The target was a NIPSNAP domain-containing protein from Gammaproteobacteria.

Target sequence: MATYHLRRYFLASDDATIAYLDIWHAHVASLAALNIATEGFFTVAERPREIVALLRFAEGANPEQAICDYMASPGFTQDMVGFDMTQIKHVEVQTLSPSVGSPLT

Starting nanobody, numbered sequentially along the chain: EVQLLESGGGEVQPGGSLRLSCAASGFTIGDHSTSWYRQAPGKQREWVSHISKDGSTQYAESVKGRFTISRDNAKNTLYLQMSSLRAEDTAVYYCARLDFSNGIEEMVWGQGTLVTVKP

Structure prediction before any mutation:
């Protein structure tokens, strides 16, 4: 069974949020290159500086290590050209396992 | 508390070398992935190099072959050996670690150390 992250990104400004949301189009491919699937990325009503992503990790992967390796990858580096990393204040992360009968497995 | 403290910056001529140090406290450096970033005046902070928990290393294309990341677990210290330095390497250099605590993922940065390569 795969492990998932529900990730909530808290951005420092409206401009940073708009820029990072646009970058997420590229993240879909760069994450996939490291066997991390993006099930979705979202804006949040009433919370204009938050972006939400649902990621699926390969079976047996360590999600923390996979994220660290991803952030050091050429794909992530290229995605982040022109973006100030300090504008991502923090990320709230929940590690999820599929429940029996859930459409995602 | 996870803390990182950089040192070793200074002025250097083009083609010169410097070794940056990053003293870690509040965690064991060999148990975590750690990175170097840099920020040139008026520019965005950019990734430079990464060492994984298992010791494997990665480098930005712009520094590959010139910079070497390493660590000394006995001293709990991360290093960046820089050689063949160029004017475009002038920046404040930061060590960084992604912290995973209580469902929060956050970059922990040091205060930075300035490297100036004279034109």
């Amino acid at each position: 069974m795969a492990t998932y992250h529900l990730r909530r990104y808290f951005l420092a400004s409206d401009d940073a949020t708009i820029a990072y949301l646009d970058i997420w189009h590229a993240h879909v491919a760069s994450l996939a290159a490291l066997n991390i699937a993006t099930e979705g990325f979202f804006t949040v009503a009433e919370r204009p500086r938050e972006i939400v992503a649902l990621l699926r990790f390969a079976e047996g992967a360590n999600p923390e290590q996979a994220i660290c390796d991803y952030m050091a990858s050429p794909g992530f580096t290229q995605d982040m050209v022109g973006f100030d990393m300090t504008q991502i204040k923090h990320v709230e992360v929940q590690t999820l396992s599929p429940s029996v009968g859930s459409p995602l497995t | 508390e996870v803390q990182l403290l950089e040192s070793g910056g200074g002025e250097v001529q083009p083609g010169g070398s410097l070794r940056l140090s990053c003293a870690a406290s509040g965690f064991t450096i060999g148990d975590h992935s750690t990175s170097w970033y840099r920020q040139a005046p008026g520019k965005q902070r950019e990734w430079v190099s990464h060492i994984s928990k298992d010791g494997s290393t990665q480098y930005a294309e712009s520094v590959k072959g010139r910079f070497t990341i390493s660590r000394d677990n006995a001293k709990n210290t991360l290093y960046l050996q820089m050689s063949s330095l160029r004017a475009e390497d002038t920046a404040v250099y930061y060590c960084a670690r992604l912290d995973f605590s209580n469902g929060i993922e956050e970059m922990v940065w040091g205060q930075g150390t300035l490297v100036t390569v004279k034109p």

All structures and changes in binding described here were predicted by computation, not measured.

The first trial applied Q58M+I104Y to the starting nanobody, and predicted affinity decreased. In CDR2, Q58 had only grazed target A72, whereas methionine lay against target A72, S73 and P74. In CDR3, tyrosine kept the packing of I104 against target H90 and E92 and added a hydrogen bond to E92. Both positions gained contacts, so the contacts did not explain the decline. The starting design remained the parent sequence.

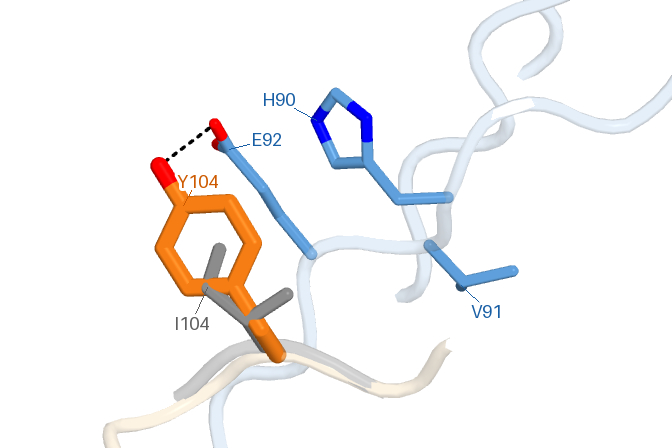
Binder I104Y, with the old side chain in gray, the new one in orange, and target H90, V91 and E92 in blue. The close-ups each come from a single predicted structure, whose polar contacts are dashed; the discussion ignores those that don't recur across predictions.

With S52V+F100I+G103T+I104Y, the modelled interaction got stronger. Binder F100 had rested on E64 and C68 of a target helix, and the smaller, branched isoleucine reached I67 as well, which suggested a closer fit. T103 preserved the main-chain hydrogen bond from G103 to target V93, while Y104 packed against target H90 but no longer E92. V52 gave up the serine's hydrogen bond to target D69 and just brushed target A72. Elsewhere, binder H50 gained a hydrogen bond to the backbone of target A72, and the backbone of binder N102 gained one to target E64. No single substitution could be credited, and all four entered the parent sequence.

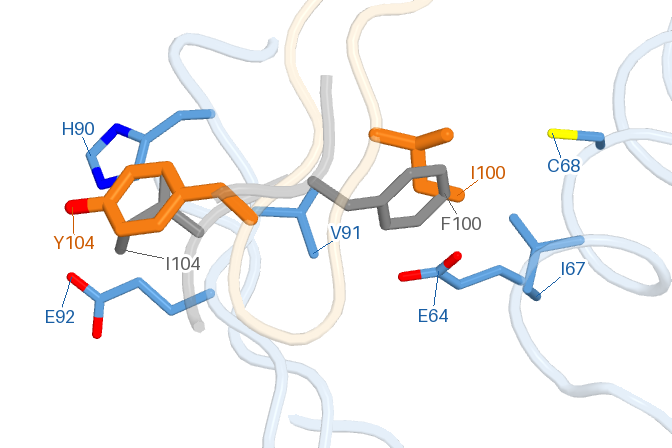
Binder F100I and I104Y with target E64, I67, C68, H90, V91 and E92.

I100F+T103R was predicted to diminish binding greatly and was not kept. The variant could not be placed reliably on the target, leaving its contacts unknown. In the parent sequence, I100 had fitted against target E64, I67 and C68, and T103 had paired with the backbone of target V93. Phenylalanine had been accommodated at position 100 in the starting design, so the long, charged arginine was a plausible cause, alone or in combination with it.

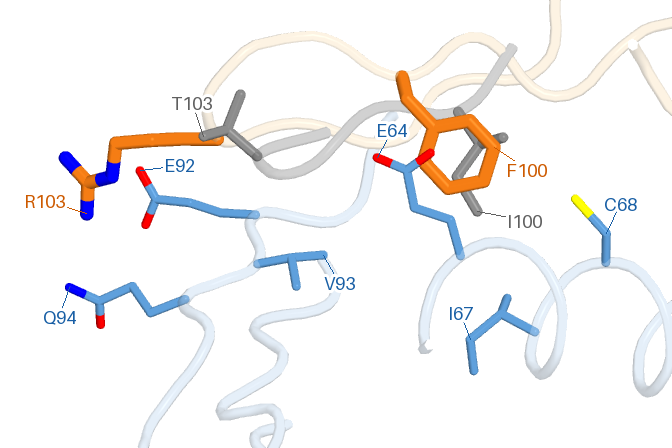
Binder I100F and T103R with target E64, I67, C68 and E92 to Q94.

The next trial, V52Y+L98K+S101K+Y104F, lowered predicted affinity sharply and gave no dependable model of the complex. Binder L98 had packed against target M71 and binder Y104 against target H90, while V52 and S101 had made only glancing contacts. Lysine at position 98 may have brought a charge into a nonpolar contact, where shedding its water is costly, but the accompanying substitutions left that uncertain.

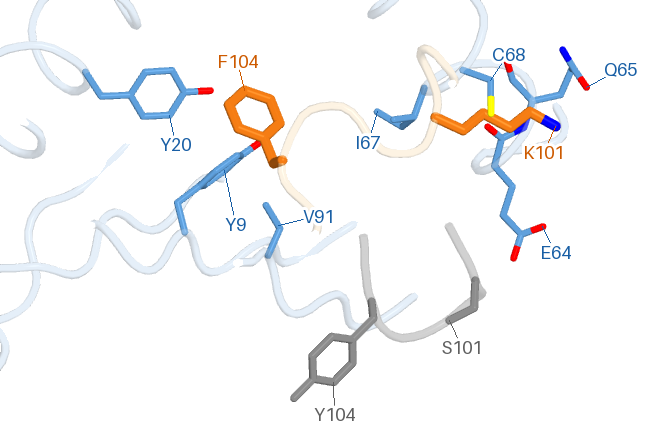
Binder Y104F and S101K overlaid on the earlier pose, with target residues including E64, Q65, I67, C68 and V91.

After L98I+I100L+N102L+E105R, the modelled interaction was much weaker, and no clear binding orientation emerged. Binder E105 had formed a salt bridge with target R7, besides packing against target V91 and pairing with its backbone. Arginine would have set one positive charge opposite another, the likeliest source of trouble. The same variant also altered the binder side chains facing target M71 and I67, so the charge reversal was not isolated.

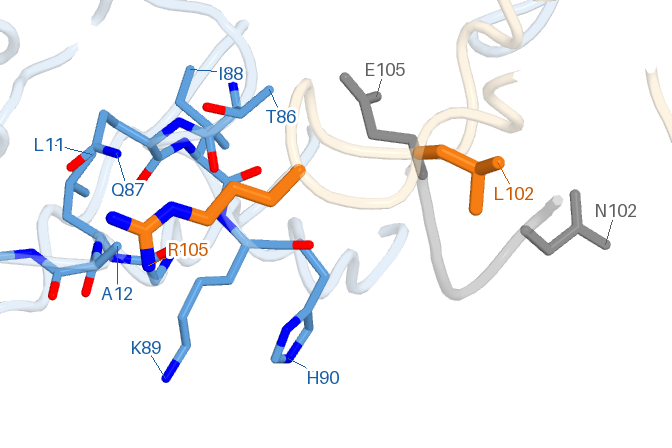
Binder E105R and N102L overlaid on the earlier pose, with target F10 to S13 and T86 to H90.

E105M, made alone, caused a large decrease in predicted affinity. Methionine is similar in length to glutamate and could in principle have kept the packing and backbone hydrogen bond with target V91, but it has no charge with which to pair with target R7. Although no trustworthy structure was available to confirm it, the result pointed to the salt bridge as an anchor of the interface.

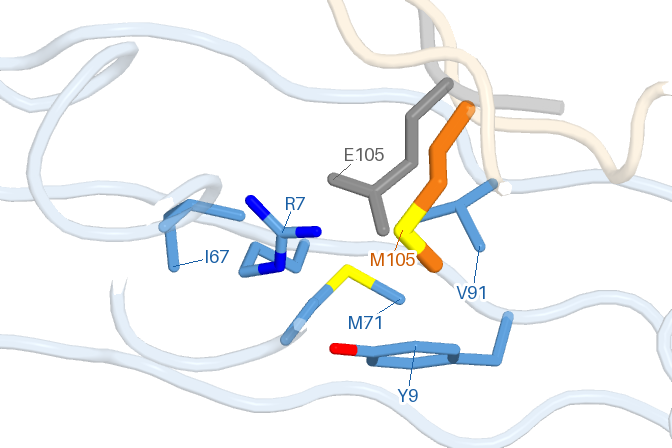
Binder E105M with target R7, Y9, I67, M71 and V91.

The single substitution M107I weakened the modelled interaction greatly, leaving the nanobody's placement uncertain. Binder M107 had lain against target M85. Isoleucine is also hydrophobic, but it is shorter and branches next to the backbone. This contact therefore seemed to depend on the reach or flexibility of methionine as well as on its nonpolar character.

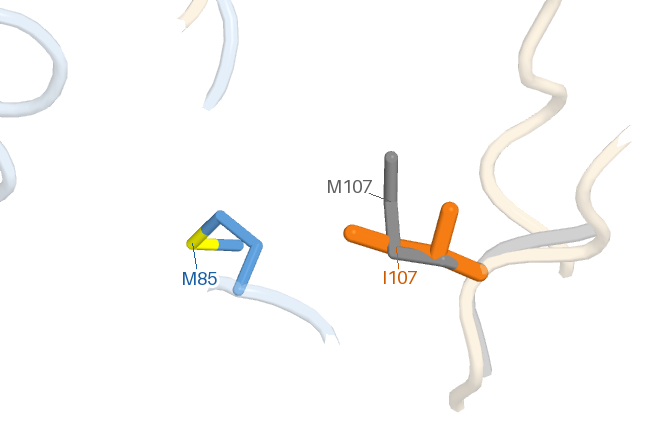
Binder M107I beside target M85.

For Q58D+N102L, predicted affinity fell steeply, and the new contacts could not be established. Binder Q58 had rested against target P74, and the backbone of N102 had hydrogen-bonded to target E64. Aspartate shortened the first side chain and put a charge near a nonpolar proline ring. Leucine retained the backbone groups at position 102 but may have changed the loop's shape, since asparagine adopts turn conformations more readily. The parent sequence was still the one from the second trial.

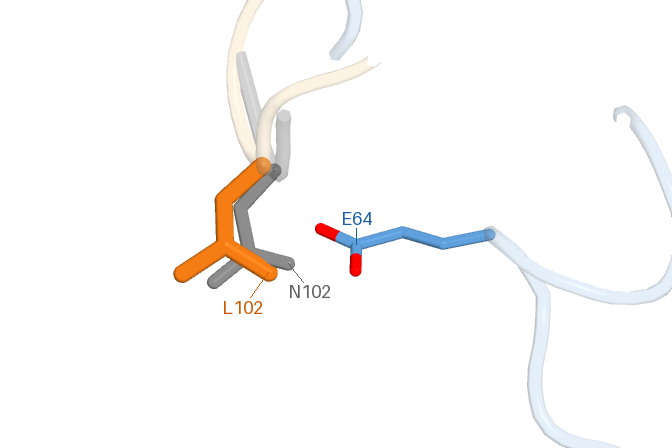
Binder N102L beside target E64.

K53Q was predicted to boost binding. Neither lysine nor glutamine at this CDR2 position made a lasting contact with the target. The neighboring V52, however, now packed against target A72, while the backbone hydrogen bond from binder N102 to target E64 was lost. The benefit was presumably indirect, arising from a small shift of the loop or the removal of a positive charge. Q53 was carried forward in the parent sequence.

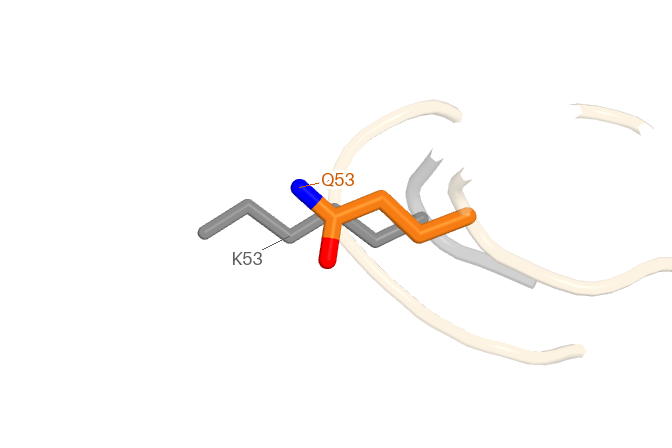
Binder K53Q, with no target residue near enough to be drawn.

S33T+L98S made the modelled interaction far weaker, with no reliable bound arrangement. Binder S33 had merely skimmed target A72, whereas L98 had provided a hydrophobic contact with target M71. Serine is too small and polar to offer the same surface, so lost packing at position 98 was the more natural explanation, although an effect of T33 could not be excluded.

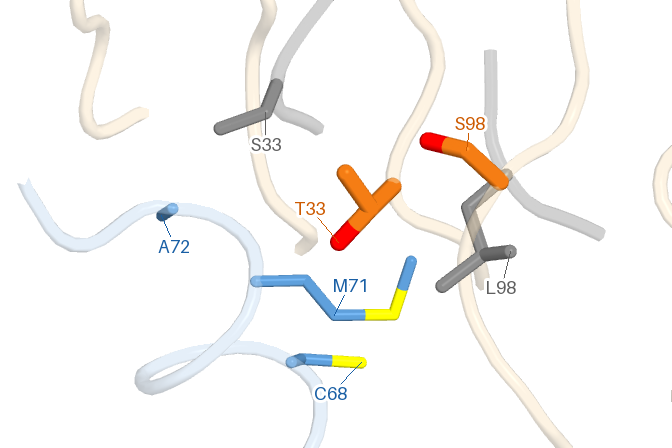
Binder L98S and S33T with target C68, M71 and A72.

When Q58M was tried by itself, predicted affinity decreased greatly, and the complex could not be modelled with confidence. In this parent sequence, Q58 both packed against target P74 and hydrogen-bonded to the backbone of target A72. Methionine can supply packing, as it had in the first trial, but cannot donate a hydrogen bond as the glutamine amide does. Both results were consistent with a preference for the amide at this position.

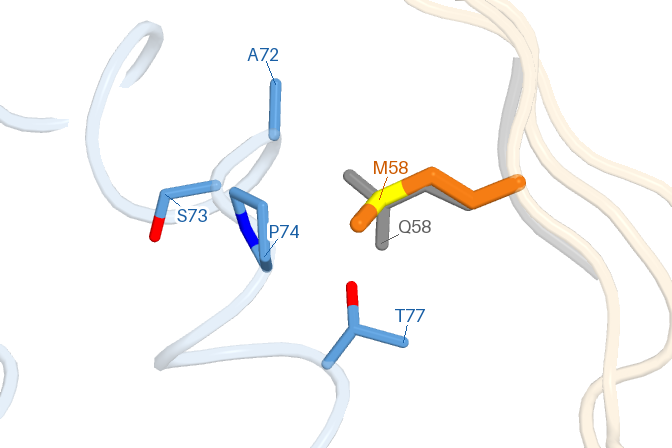
Binder Q58M overlaid on the earlier pose, with target A72, S73, P74 and T77.

V52N was predicted to diminish binding severely, and its contacts remained unresolved. Binder V52 had sat against target A72, whose methyl side chain offers a polar amide nothing to pair with. The starting design had accommodated serine here, so polarity alone was an incomplete explanation. The greater size or different shape of asparagine may also have mattered.

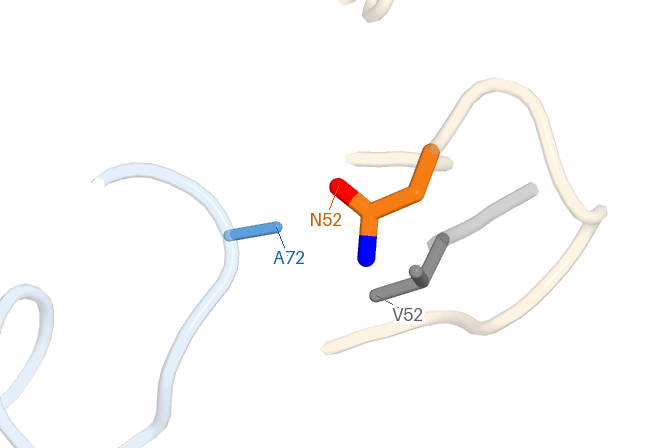
Binder V52N beside target A72.

The pair N102Y+E105I brought a large loss of predicted affinity and no convincing placement on the target. Binder N102 had been in light contact with target E64, V93 and T95, where a tyrosine ring might have been hard to fit. Isoleucine at position 105 removed the charge that paired with target R7. Given the result for E105M, that loss was probably enough by itself.

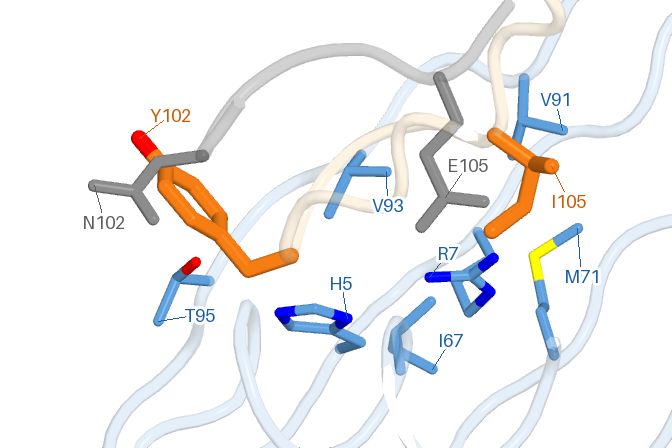
Binder E105I and N102Y overlaid on the earlier pose, with target residues including R7, V91, V93 and T95.

With Q58L+I100F+Y104I+E105Q, the modelled interaction became much weaker and its geometry uncertain. Glutamine at position 105 has nearly the shape of glutamate and can still form hydrogen bonds, but cannot make a salt bridge with target R7. Leucine at position 58 also removed the amide that had bonded to target A72, and the other substitutions altered contacts with the target's helix and strand. The outcome fitted a need for the charge without independently demonstrating it.

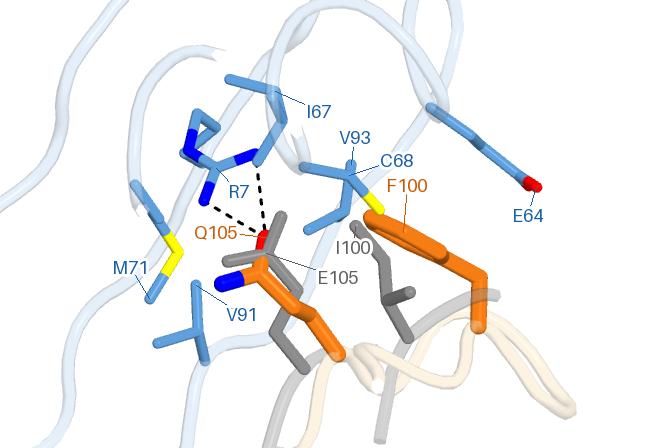
Binder E105Q and I100F with target residues including R7, E64, I67, C68 and V91.

Predicted affinity dropped a long way with H50Y+L98V+E105Y+M107F, for which no dependable complex was obtained. Each replaced binder residue had had a distinct partner on the target: H50 had hydrogen-bonded to the backbone of A72, L98 had met M71, E105 had paired with R7, and M107 had met M85. Larger aromatic rings may have crowded the interface, but the missing charge at position 105 could again have accounted for the result.

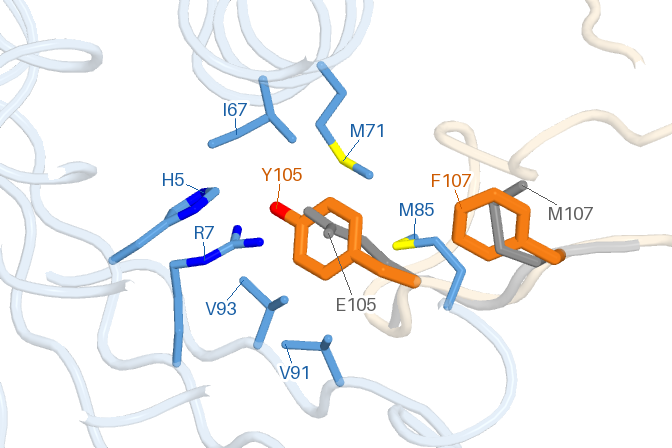
Binder E105Y and M107F overlaid on the earlier pose, with target residues including R7, M71, M85 and V91.

Y104I+E105W greatly weakened the modelled interaction, and no binding mode could be assigned. In the parent sequence, Y104 had made only slight contact with target V91 and V93, so the loss of the E105 salt bridge to target R7 was the likelier cause. The broad nonpolar surface of tryptophan apparently did not compensate for it.

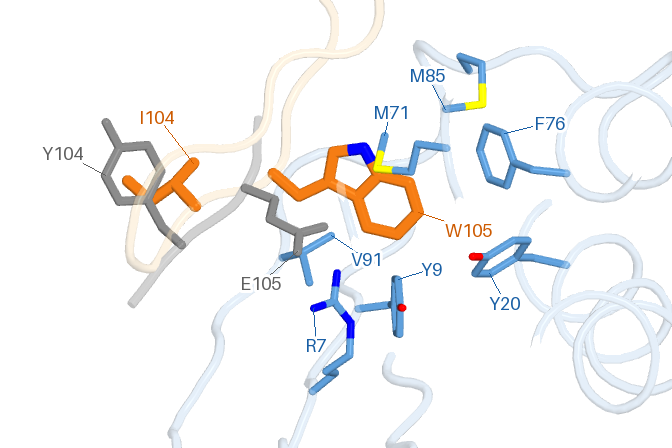
Binder E105W and Y104I with target residues including R7, Y9, M71, M85 and V91.

S101H+N102M decreased predicted affinity. Histidine lost the faint contact that binder S101 had made with target E64, and methionine brushed only target V93, where N102 had also reached E64 and T95. The effects spread along CDR3: I100 stopped packing against target I67, and the packing of E105 moved from target V91 to V93. These peripheral residues may thus have helped position their neighbors. The K53Q variant remained the parent sequence.

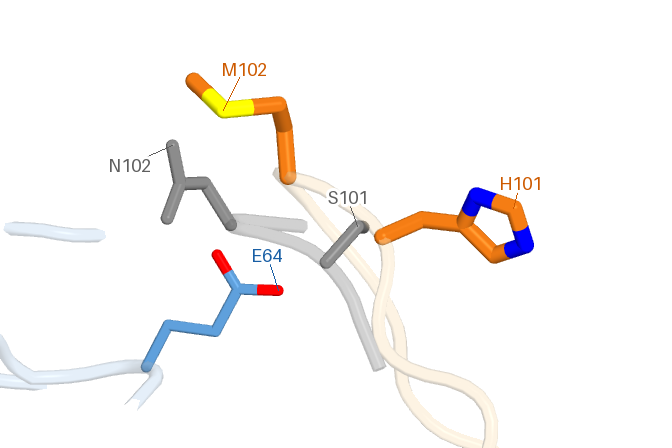
Binder N102M and S101H with target E64.

The CDR1 substitutions G30S+T34I increased predicted affinity. Neither position had a persistent contact with the target before or after, but binder E105 gained packing against target V93. Replacing glycine restricts backbone motion, and isoleucine may have improved packing within the nanobody, so better support for the binding loops was one possible reason. The contacts could neither establish this nor separate the two substitutions, and both joined the parent sequence.

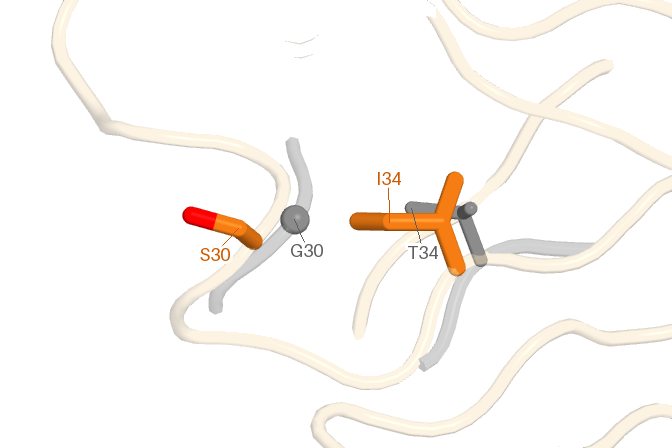
Binder G30S and T34I, with no target residue near enough to be drawn.

S33D+S101T+N102D+E106T was predicted to diminish binding greatly. D102 kept the backbone hydrogen bond to target E64, which N102 had regained in the parent sequence, but placed a negative charge close to that glutamate. D33 grazed target C68 as well as A72, and T101, like serine, only brushed target E64. Where E106 had made slight contact, T106 packed against target H90 and hydrogen-bonded to the backbone of target K89. Repulsion at position 102 plausibly outweighed these gains, although it was not tested alone. The variant was not kept.

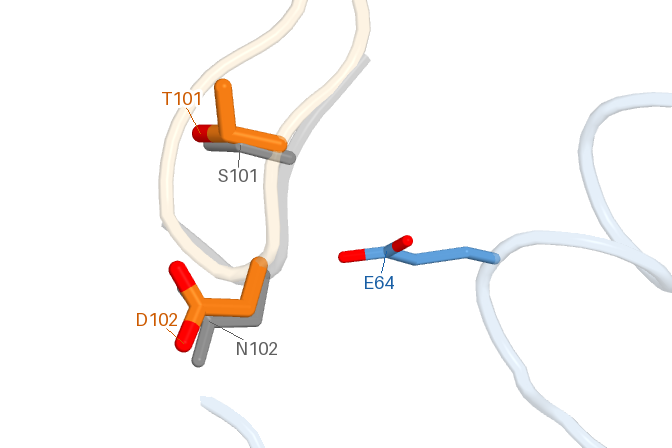
Binder N102D and S101T with target E64.

The best design overall carried G30S+T34I+S52V+K53Q+F100I+G103T+I104Y, and its modelled interaction was far stronger than that of the starting nanobody, with a confidently predicted interface.

Final sequence: EVQLLESGGGEVQPGGSLRLSCAASGFTISDHSISWYRQAPGKQREWVSHIVQDGSTQYAESVKGRFTISRDNAKNTLYLQMSSLRAEDTAVYYCARLDISNTYEEMVWGQGTLVTVKP

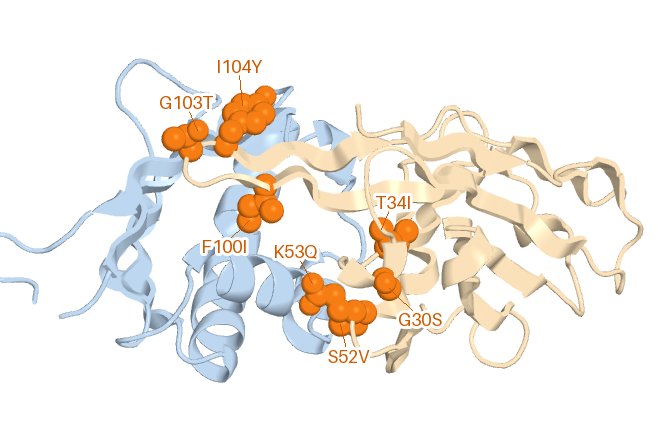
The final complex, with the target in pale blue, the binder in pale orange, and side chains that differ from the start as orange spheres.

The predictions favored a binder whose CDR3 paired with the target strand, through backbone hydrogen bonds from T103 to target V93 and from E105 to target V91, with Y104 against target H90. The clearest side-chain preference was for glutamate at binder position 105, opposite target R7. Around it, the favored design placed nonpolar residues of particular shapes against the target helices: L98 on M71, I100 on E64, I67 and C68, and a flexible M107 on M85. Binder framework residues Y37, Q44, R45 and W109 extended the interface over target D84 to T86, and W47 covered target T77.

In CDR2, the predictions favored H50 and Q58 as hydrogen-bond partners for the backbone of target A72, with a compact valine at position 52. Outside the contact surface, they favored Q53 and the pair S30 and I34. They argued most directly against removing the charge at binder position 105, or placing isoleucine at 107, methionine at 58 or asparagine at 52. Less certainly, because the evidence came from combined substitutions, they also disfavored polar residues at binder position 98 and a negative charge at 102 beside target E64.